# A nanobody against CutA

The target is the divalent-cation tolerance protein CutA from Candidatus Marinimicrobia: MDNNVFKVETTVDSLDVGEMIARITLSEKLCGCVQIIPDVTSYYHWNGKLTRSNEILVVFKTTTSRVSELMARIKEIHPYEIPEILAQEINLIDKGYHGWLDDVMKETPQ

The starting binder is a 118-residue nanobody: QVQLVESGGGLVQAGGSLRLSCVVSGSTISGYLMGWYRQAPGKQRELVAAILNSRIPYYVDSVKGRFTISKDNAKKTVYLQMNSLKPEDTADYFCNLRFRTRGSSQVWGQGTQVTVSS

Predicted starting complex, target first:
């Protein structure tokens, strides 16, 4: 059974919400690492108009065994009704990092 | 126009309790993420507690076990019960409501001062 690594992404409108989601998901061992990238410029169509906004990108590293639960948890606590939640399986990963991620996610949540 | 009005702040001795209330007008609160933030002098405003529905409260570590956030959709009110207060809890406390559209506005209350004396 391969427990591969997934990169999961979402966007939020403020750093404190991104930190809230990170802390909840890490404490529940749904992911092993979260990176928060501020000052993302987003372009998209909204109500028929090209829209520009400032957002925060939140990137999670997790495993095959937890990725579905992680995505469901992000959706549950996300302030947007239709949040961007994307998952991508990582085809090639450094062995040391993979071992570290497996180790930190096997610890019992407190 | 959506407005948030906080109340319940004041001066309390360490170890005491206060209950903050935030009443929302001009909108429902069901289904919206609401939070309590605080700002001490010279510090950045920080999230204290948040709640989307009664099953998903979130607390920062410094207040876990001492503070309880709750939400009454019928009264359009969110509460923060603060027990075992410490001097480091001294701050202006602000209520926040987030609409669920991407890039949505937040609405802030005016704040209520909490002062915890030793």
């Amino acid at each position: 059974m391969d427990n591969n690594v997934f990169k999961v992404e979402t966007t939020v409108d403020s750093l404190d919400v991104g930190e809230m989601i990170a802390r909840i998901t890490l404490s529940e061992k749904l992911c092993g690492c979260v990176q928060i990238i501020p000052d993302v410029t987003s372009y998209y169509h909204w109500n028929g108009k090209l829209t520009r906004s400032n957002e925060i990108l939140v990137v999670f590293k997790t495993t095959t065994s937890r990725v579905s639960e992680l995505m469901a948890r992000i959706k549950e606590i996300h302030p947007y009704e239709i949040p961007e939640i994307l998952a991508q399986e990582i085809n090639l990963i450094d062995k040391g990092y993979h071992g570290w991620l497996d180790d930190v996610m096997k610890e019992t949540p407190q | 126009q959506v407005q948030l009005v906080e109340s319940g702040g004041g001066l309390v001795q360490a170890g005491g309790s206060l209950r903050l209330s935030c009443v929302v007008s001009g909108s429902t609160i069901s289904g919206y993420l609401m939070g309590w933030y605080r700002q001490a002098p010279g510090k950045q405003r920080e999230l204290v507690a948040a709640i989307l529905n009664s099953r998903i409260p979130y607390y920062v570590d410094s207040v876990k076990g001492r503070f309880t956030i709750s939400k009454d959709n019928a009264k359009k009110t969110v509460y923060l019960q603060m027990n075992s207060l410490k001097p480091e809890d001294t701050a202006d406390y602000f209520c926040n409501l987030r609409f669920r559209t991407r890039g949505s506005s937040q609405v802030w209350g005016q704040g209520t001062q909490v002062t915890v004396s030793s």

The site on CutA combines a helical face (Asp16, Val17, Met20, Arg23, Ile24, Glu76, Ile77), loops bearing Asp13, Ser14, His78 to Glu81 and Glu84, and strands bearing Tyr44, Trp46 and Glu55. Nanobody residues are numbered sequentially, not by an antibody scheme. All structures and binding outcomes here are computed predictions, and none has been measured.

## CDR3 and its surroundings

The first candidate is G103I, at a binder glycine that grazes the target's Tyr44 and Tyr80. Predicted binding is essentially unchanged. The isoleucine lies against the target's Asp13 and Tyr80, but contacts elsewhere are both made and lost, perhaps cancelling any benefit. The starting design remains the parent sequence, the best so far, on which each candidate is built.

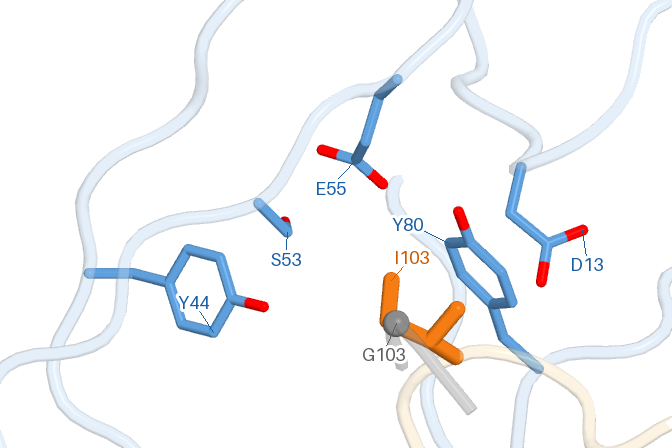
G103I near the target's Asp13, Tyr44 and Tyr80, with the old side chain gray, the new one orange and target residues blue. Dashes in these pictures mark polar contacts in a single prediction; the discussion ignores those that don't recur across predictions.

R100T replaces a binder arginine that rests on the target's Pro79, Tyr80 and Glu81 and hydrogen-bonds to the backbone of the latter two. It is predicted to weaken binding and is dropped. No reliable pose emerges; threonine is probably too short to cover this loop.

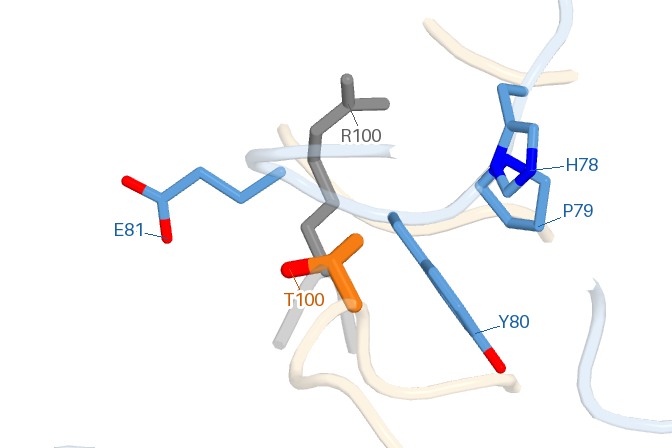
R100T beside the target's His78 to Glu81.

Y58R + T101V alters CDR2's Tyr58, which lies across the target's Met20, Arg23 and Ile24, and CDR3's Thr101, which leans on the target's Trp46. The pair is inferior by the score and is discarded. Its pose is uncertain. An arginine facing Arg23 could be repelled, but either edit may be responsible.

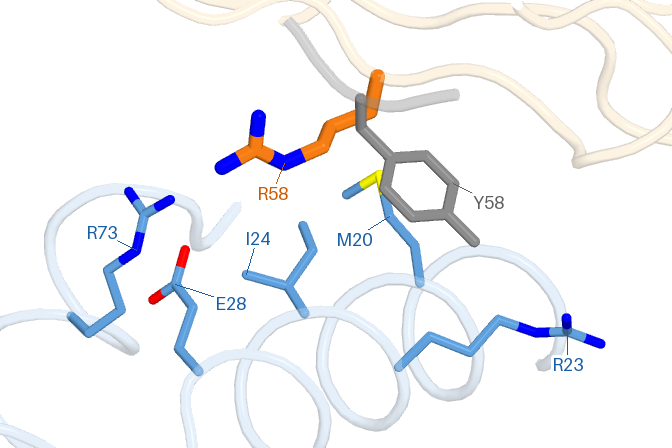
Y58R with the target's Met20, Arg23 and Ile24.

In R102I + Q106T, the binder's Arg102 starts out against the target's Tyr44 and Tyr80, salt-bridged to Glu55 and Glu84, while Gln106 has no stable partner. The combination is predicted to diminish binding and is not kept. It cannot be placed confidently. Lost charge pairing is a plausible cause, though not an isolated one.

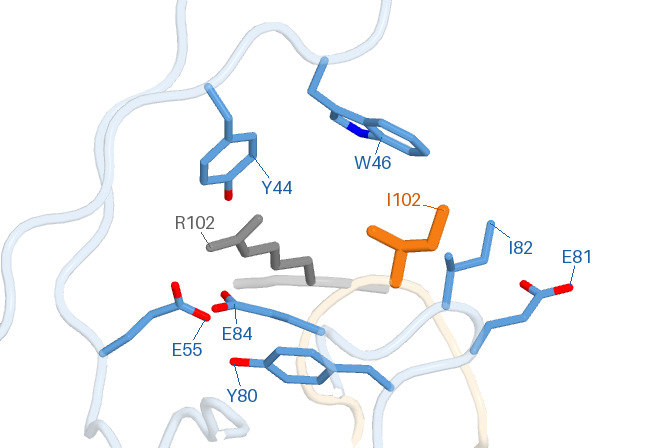
R102I among the target's Tyr44, Glu55, Tyr80 and Glu84.

R102L + S104G changes the same arginine along with a serine that brushes the target's Asp13. This is predicted to weaken binding, so the parent sequence stands. The pose is again unreliable. Leucine cannot pair with glutamate, and the glycine may also loosen the loop.

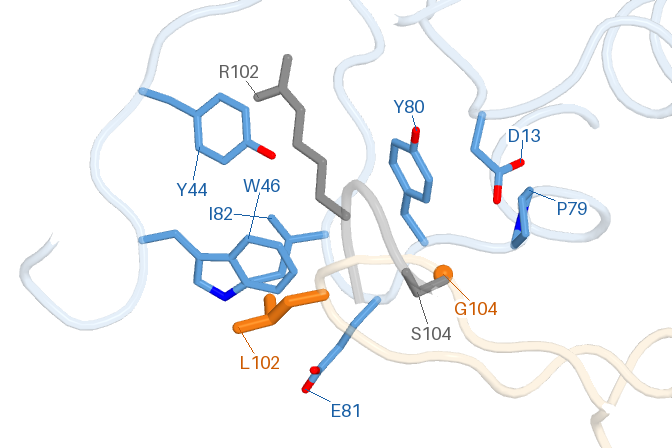
R102L + S104G near the target's Asp13, Tyr44 and Tyr80.

L52H + R100L combines a CDR2 leucine that just reaches the target's Glu76 with the arginine on the Pro79 to Glu81 loop. The candidate is far inferior by the score and is rejected. No dependable pose is found. Leucine lacks arginine's polar tip, but the histidine's share of the loss is unknown.

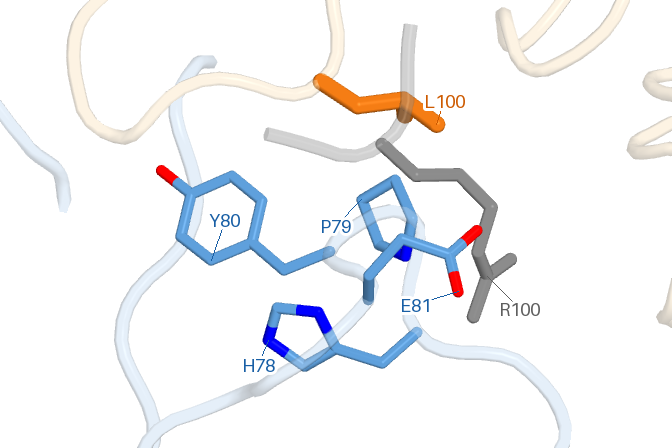
R100L beside the target's His78 to Glu81.

## The edge of CDR2

R55Y edits a binder arginine with no consistent target contact. It is predicted to strengthen binding and becomes the parent sequence. The tyrosine only skims the target's Glu76, too little contact to explain the gain.

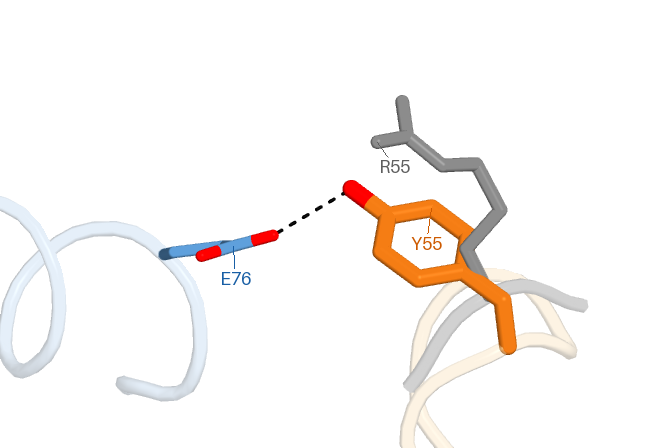
R55Y next to the target's Glu76.

## CDR3 at the glutamates

R100K returns to the binder's Arg100, which in this parent sequence adds a salt bridge with the target's Glu81 to its packing and backbone hydrogen bonds. The edit is predicted to diminish binding and is dropped. Lysine still lies on Tyr80 and Glu81, but the hydrogen bonds, salt bridge and Pro79 contact disappear. Positive charge alone seems insufficient; arginine's flat, multiply bonding guanidinium group probably matters.

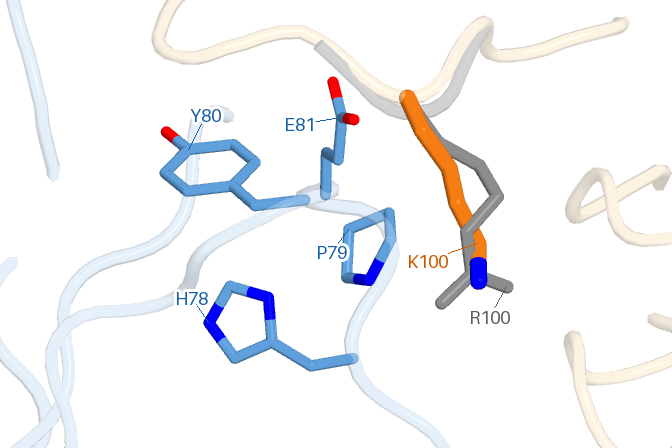
R100K against the target's Pro79, Tyr80 and Glu81.

R102Y replaces the arginine now packed against the target's Tyr44 and Tyr80 and paired with Glu55. By the score it is inferior, and it is set aside. There is no trustworthy pose, but this single edit shows that the position matters. Like isoleucine and leucine, tyrosine offers packing without charge, suggesting that the glutamates here need a cation.

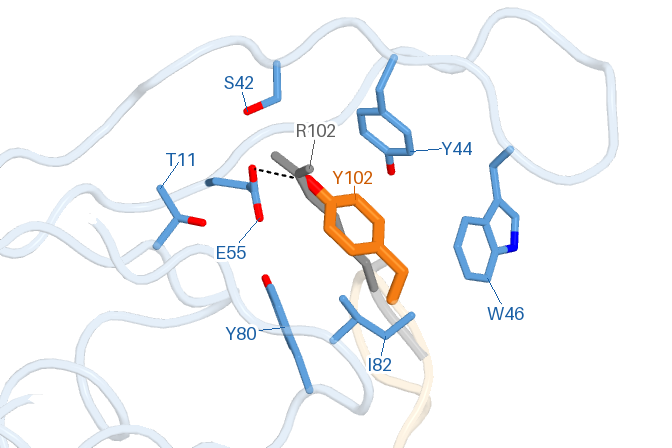
R102Y among the target's Tyr44, Glu55 and Tyr80.

## CDR1 and the hydrophobic patch

L33V shortens a binder leucine that, in the current model, touches the target's Met20. The edit is predicted to boost binding and joins R55Y in the parent sequence. Valine sits against Pro79, as the leucine did in the starting design. A smaller hydrophobic group may let the surrounding surfaces settle together more comfortably.

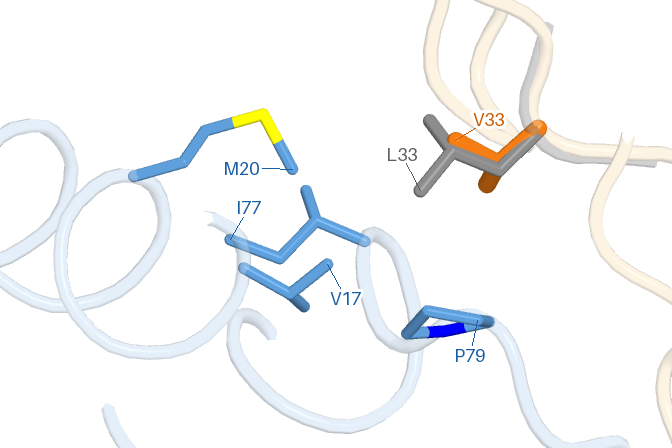
L33V near the target's Val17, Met20, Ile77 and Pro79.

## Across CDR2 and CDR3

S54E + R98Y changes two binder residues: Ser54 rests against the target's Glu76, and Arg98 forms salt bridges with Asp13 and Asp16, hydrogen-bonds to Ser14 and packs against Val17 and Pro79. Together they are predicted to weaken binding greatly, and neither is kept. Tyr98 retains the hydrogen bond and packing but loses the salt bridges, while Glu54 finds no steady partner. New contacts elsewhere do not compensate. Removing a positive charge and adding a negative one probably suits this acidic surface poorly, though the two effects cannot be separated.

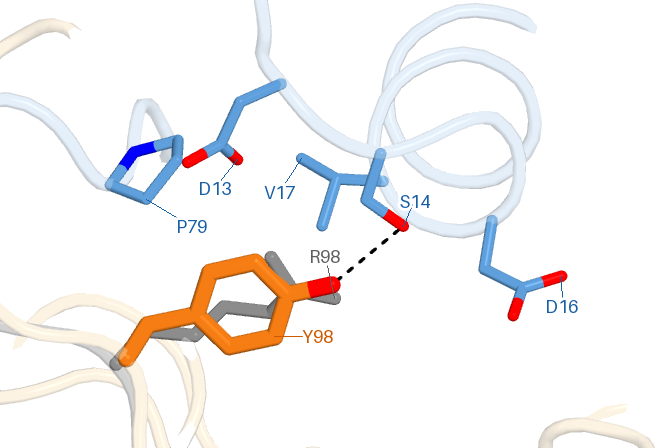
R98Y with the target's Asp13, Ser14, Asp16, Val17 and Pro79.

R100W + R102Y makes two binder arginines aromatic. Here Arg100 lies on the target's Tyr80 and Glu81, bonded backbone to backbone with Glu81, and Arg102 meets Tyr44, Tyr80, Glu55 and Glu84. The candidate is far inferior by the score and is discarded. Its pose is unresolved; large rings apparently cannot replace the charged groups.

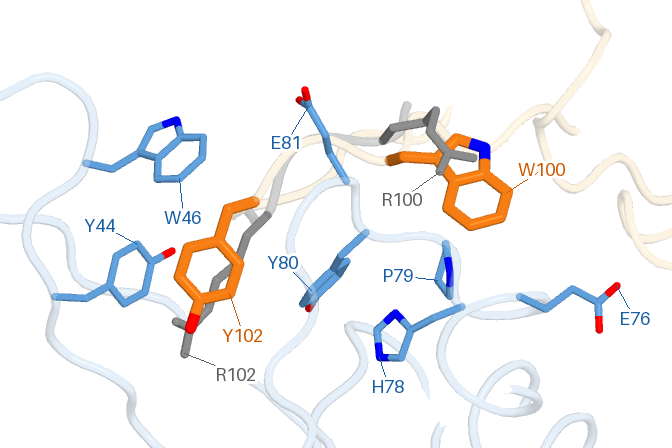
R100W + R102Y near the target's Tyr44, Trp46, Tyr80 and Glu81.

F99Q edits a CDR3 phenylalanine in only marginal contact with the target's Pro79. Predicted binding holds about level, and the parent sequence stays. Glutamine merely brushes Pro79 and Tyr80, so this side chain seems to contribute little directly.

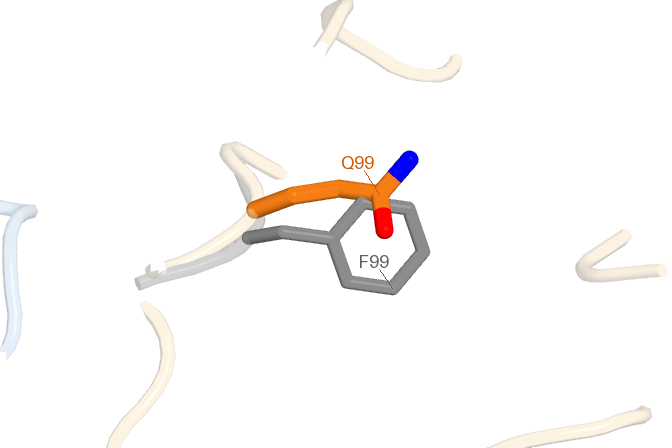
F99Q, with no target residue close enough to be drawn.

N53T replaces a CDR2 asparagine hydrogen-bonded to the backbone of the target's His78. The two are comparable by the score, and asparagine is retained. Threonine bonds to the Glu76 backbone instead, apparently an even trade.

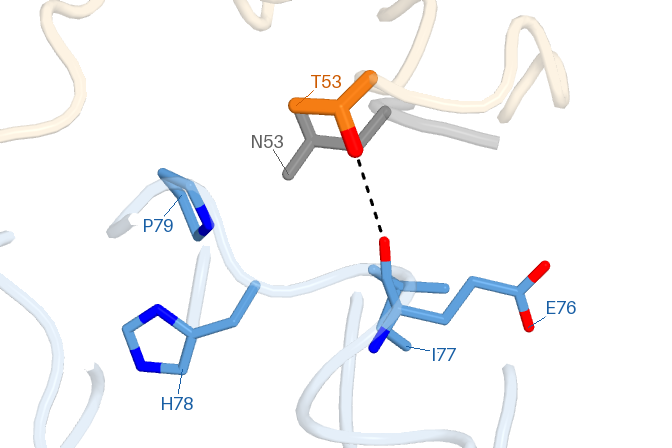
N53T beside the target's Glu76 and His78.

R100P + R102Y again edits the arginine on the target's Tyr80 and Glu81 and the one paired with Glu55 and Glu84. It is predicted to diminish binding sharply and is dropped. No convincing pose results. Both charges are gone, and proline, rigid and lacking a backbone NH, could also disturb the pairing with Glu81.

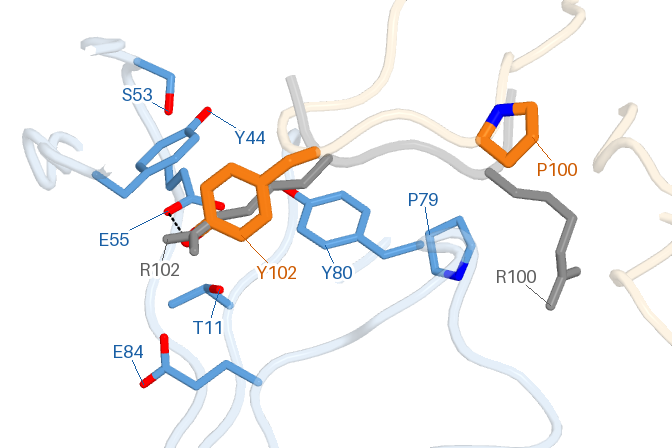
R100P + R102Y near the target's Tyr44, Glu55, Tyr80 and Glu84.

L52I + S105G changes the binder's Leu52, now packed against the target's Met20 and Ile77, and Ser105, which has no lasting contact. The pair is predicted to strengthen binding greatly and becomes the parent sequence. Ile52 keeps the same partners, and Gly105 grazes the target's Asp13. The binder's Tyr55 now hydrogen-bonds to the target's Glu76, and Asn53 switches from the His78 backbone to that of Glu76. Isoleucine's branching may reseat CDR2, or glycine may relax CDR3; neither edit can take the credit alone.

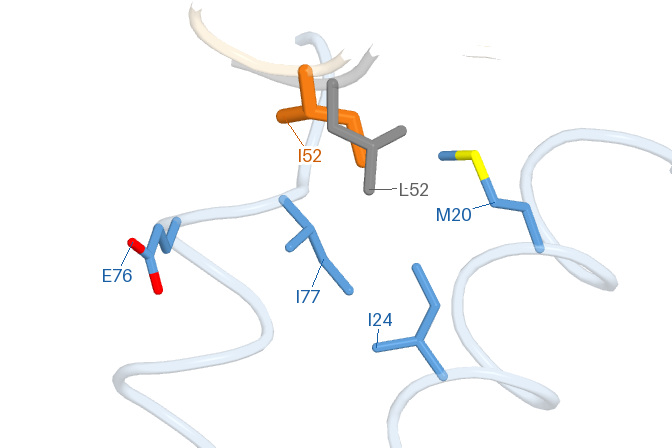
L52I with the target's Met20, Ile24, Glu76 and Ile77.

## The whole interface

The best design carries L33V + L52I + R55Y + S105G and is far superior to the start by the score, with a confidently modelled interface: QVQLVESGGGLVQAGGSLRLSCVVSGSTISGYVMGWYRQAPGKQRELVAAIINSYIPYYVDSVKGRFTISKDNAKKTVYLQMNSLKPEDTADYFCNLRFRTRGSGQVWGQGTQVTVSS

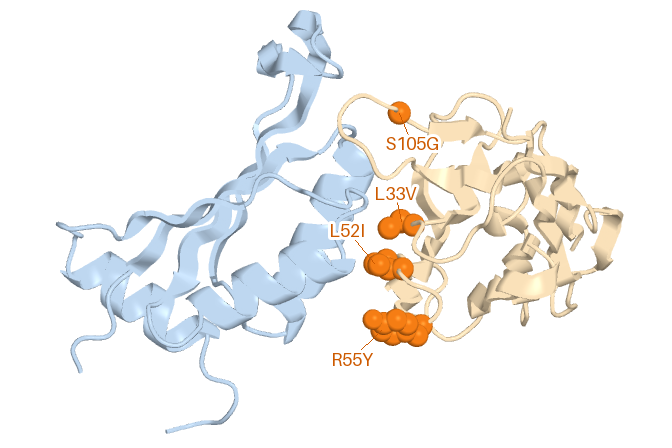
The final complex, with the target pale blue, the binder pale orange and the side chains that differ from the start as orange spheres.

The predictions favor a binder that meets CutA's acidic residues with CDR3 arginines: Arg98 at Asp13 and Asp16, Arg100 along Glu81, and Arg102 at Glu55 and Glu84. The evidence is most direct for positions 100 and 102, since Arg98 is only changed in a pair.

On the hydrophobic patch, they favor compact branched side chains, with the binder's Val33 on Pro79 and Ile52 on Met20 and Ile77, alongside Tyr58 across Met20, Arg23 and Ile24. The target's Glu76 takes neutral hydrogen-bonding partners, Tyr55 and Asn53 (or threonine). The binder's Thr101 rests on Trp46, and its framework adds Tyr37 bonded to Asp16 and Asp61 paired with Arg23. Binder positions 99 and 103 tolerate the edits tried, without gain.

The predictions argue against giving up the CDR3 arginines, even for lysine at position 100. More tentatively, they also discourage placing like charges opposite the target's Glu76 or Arg23.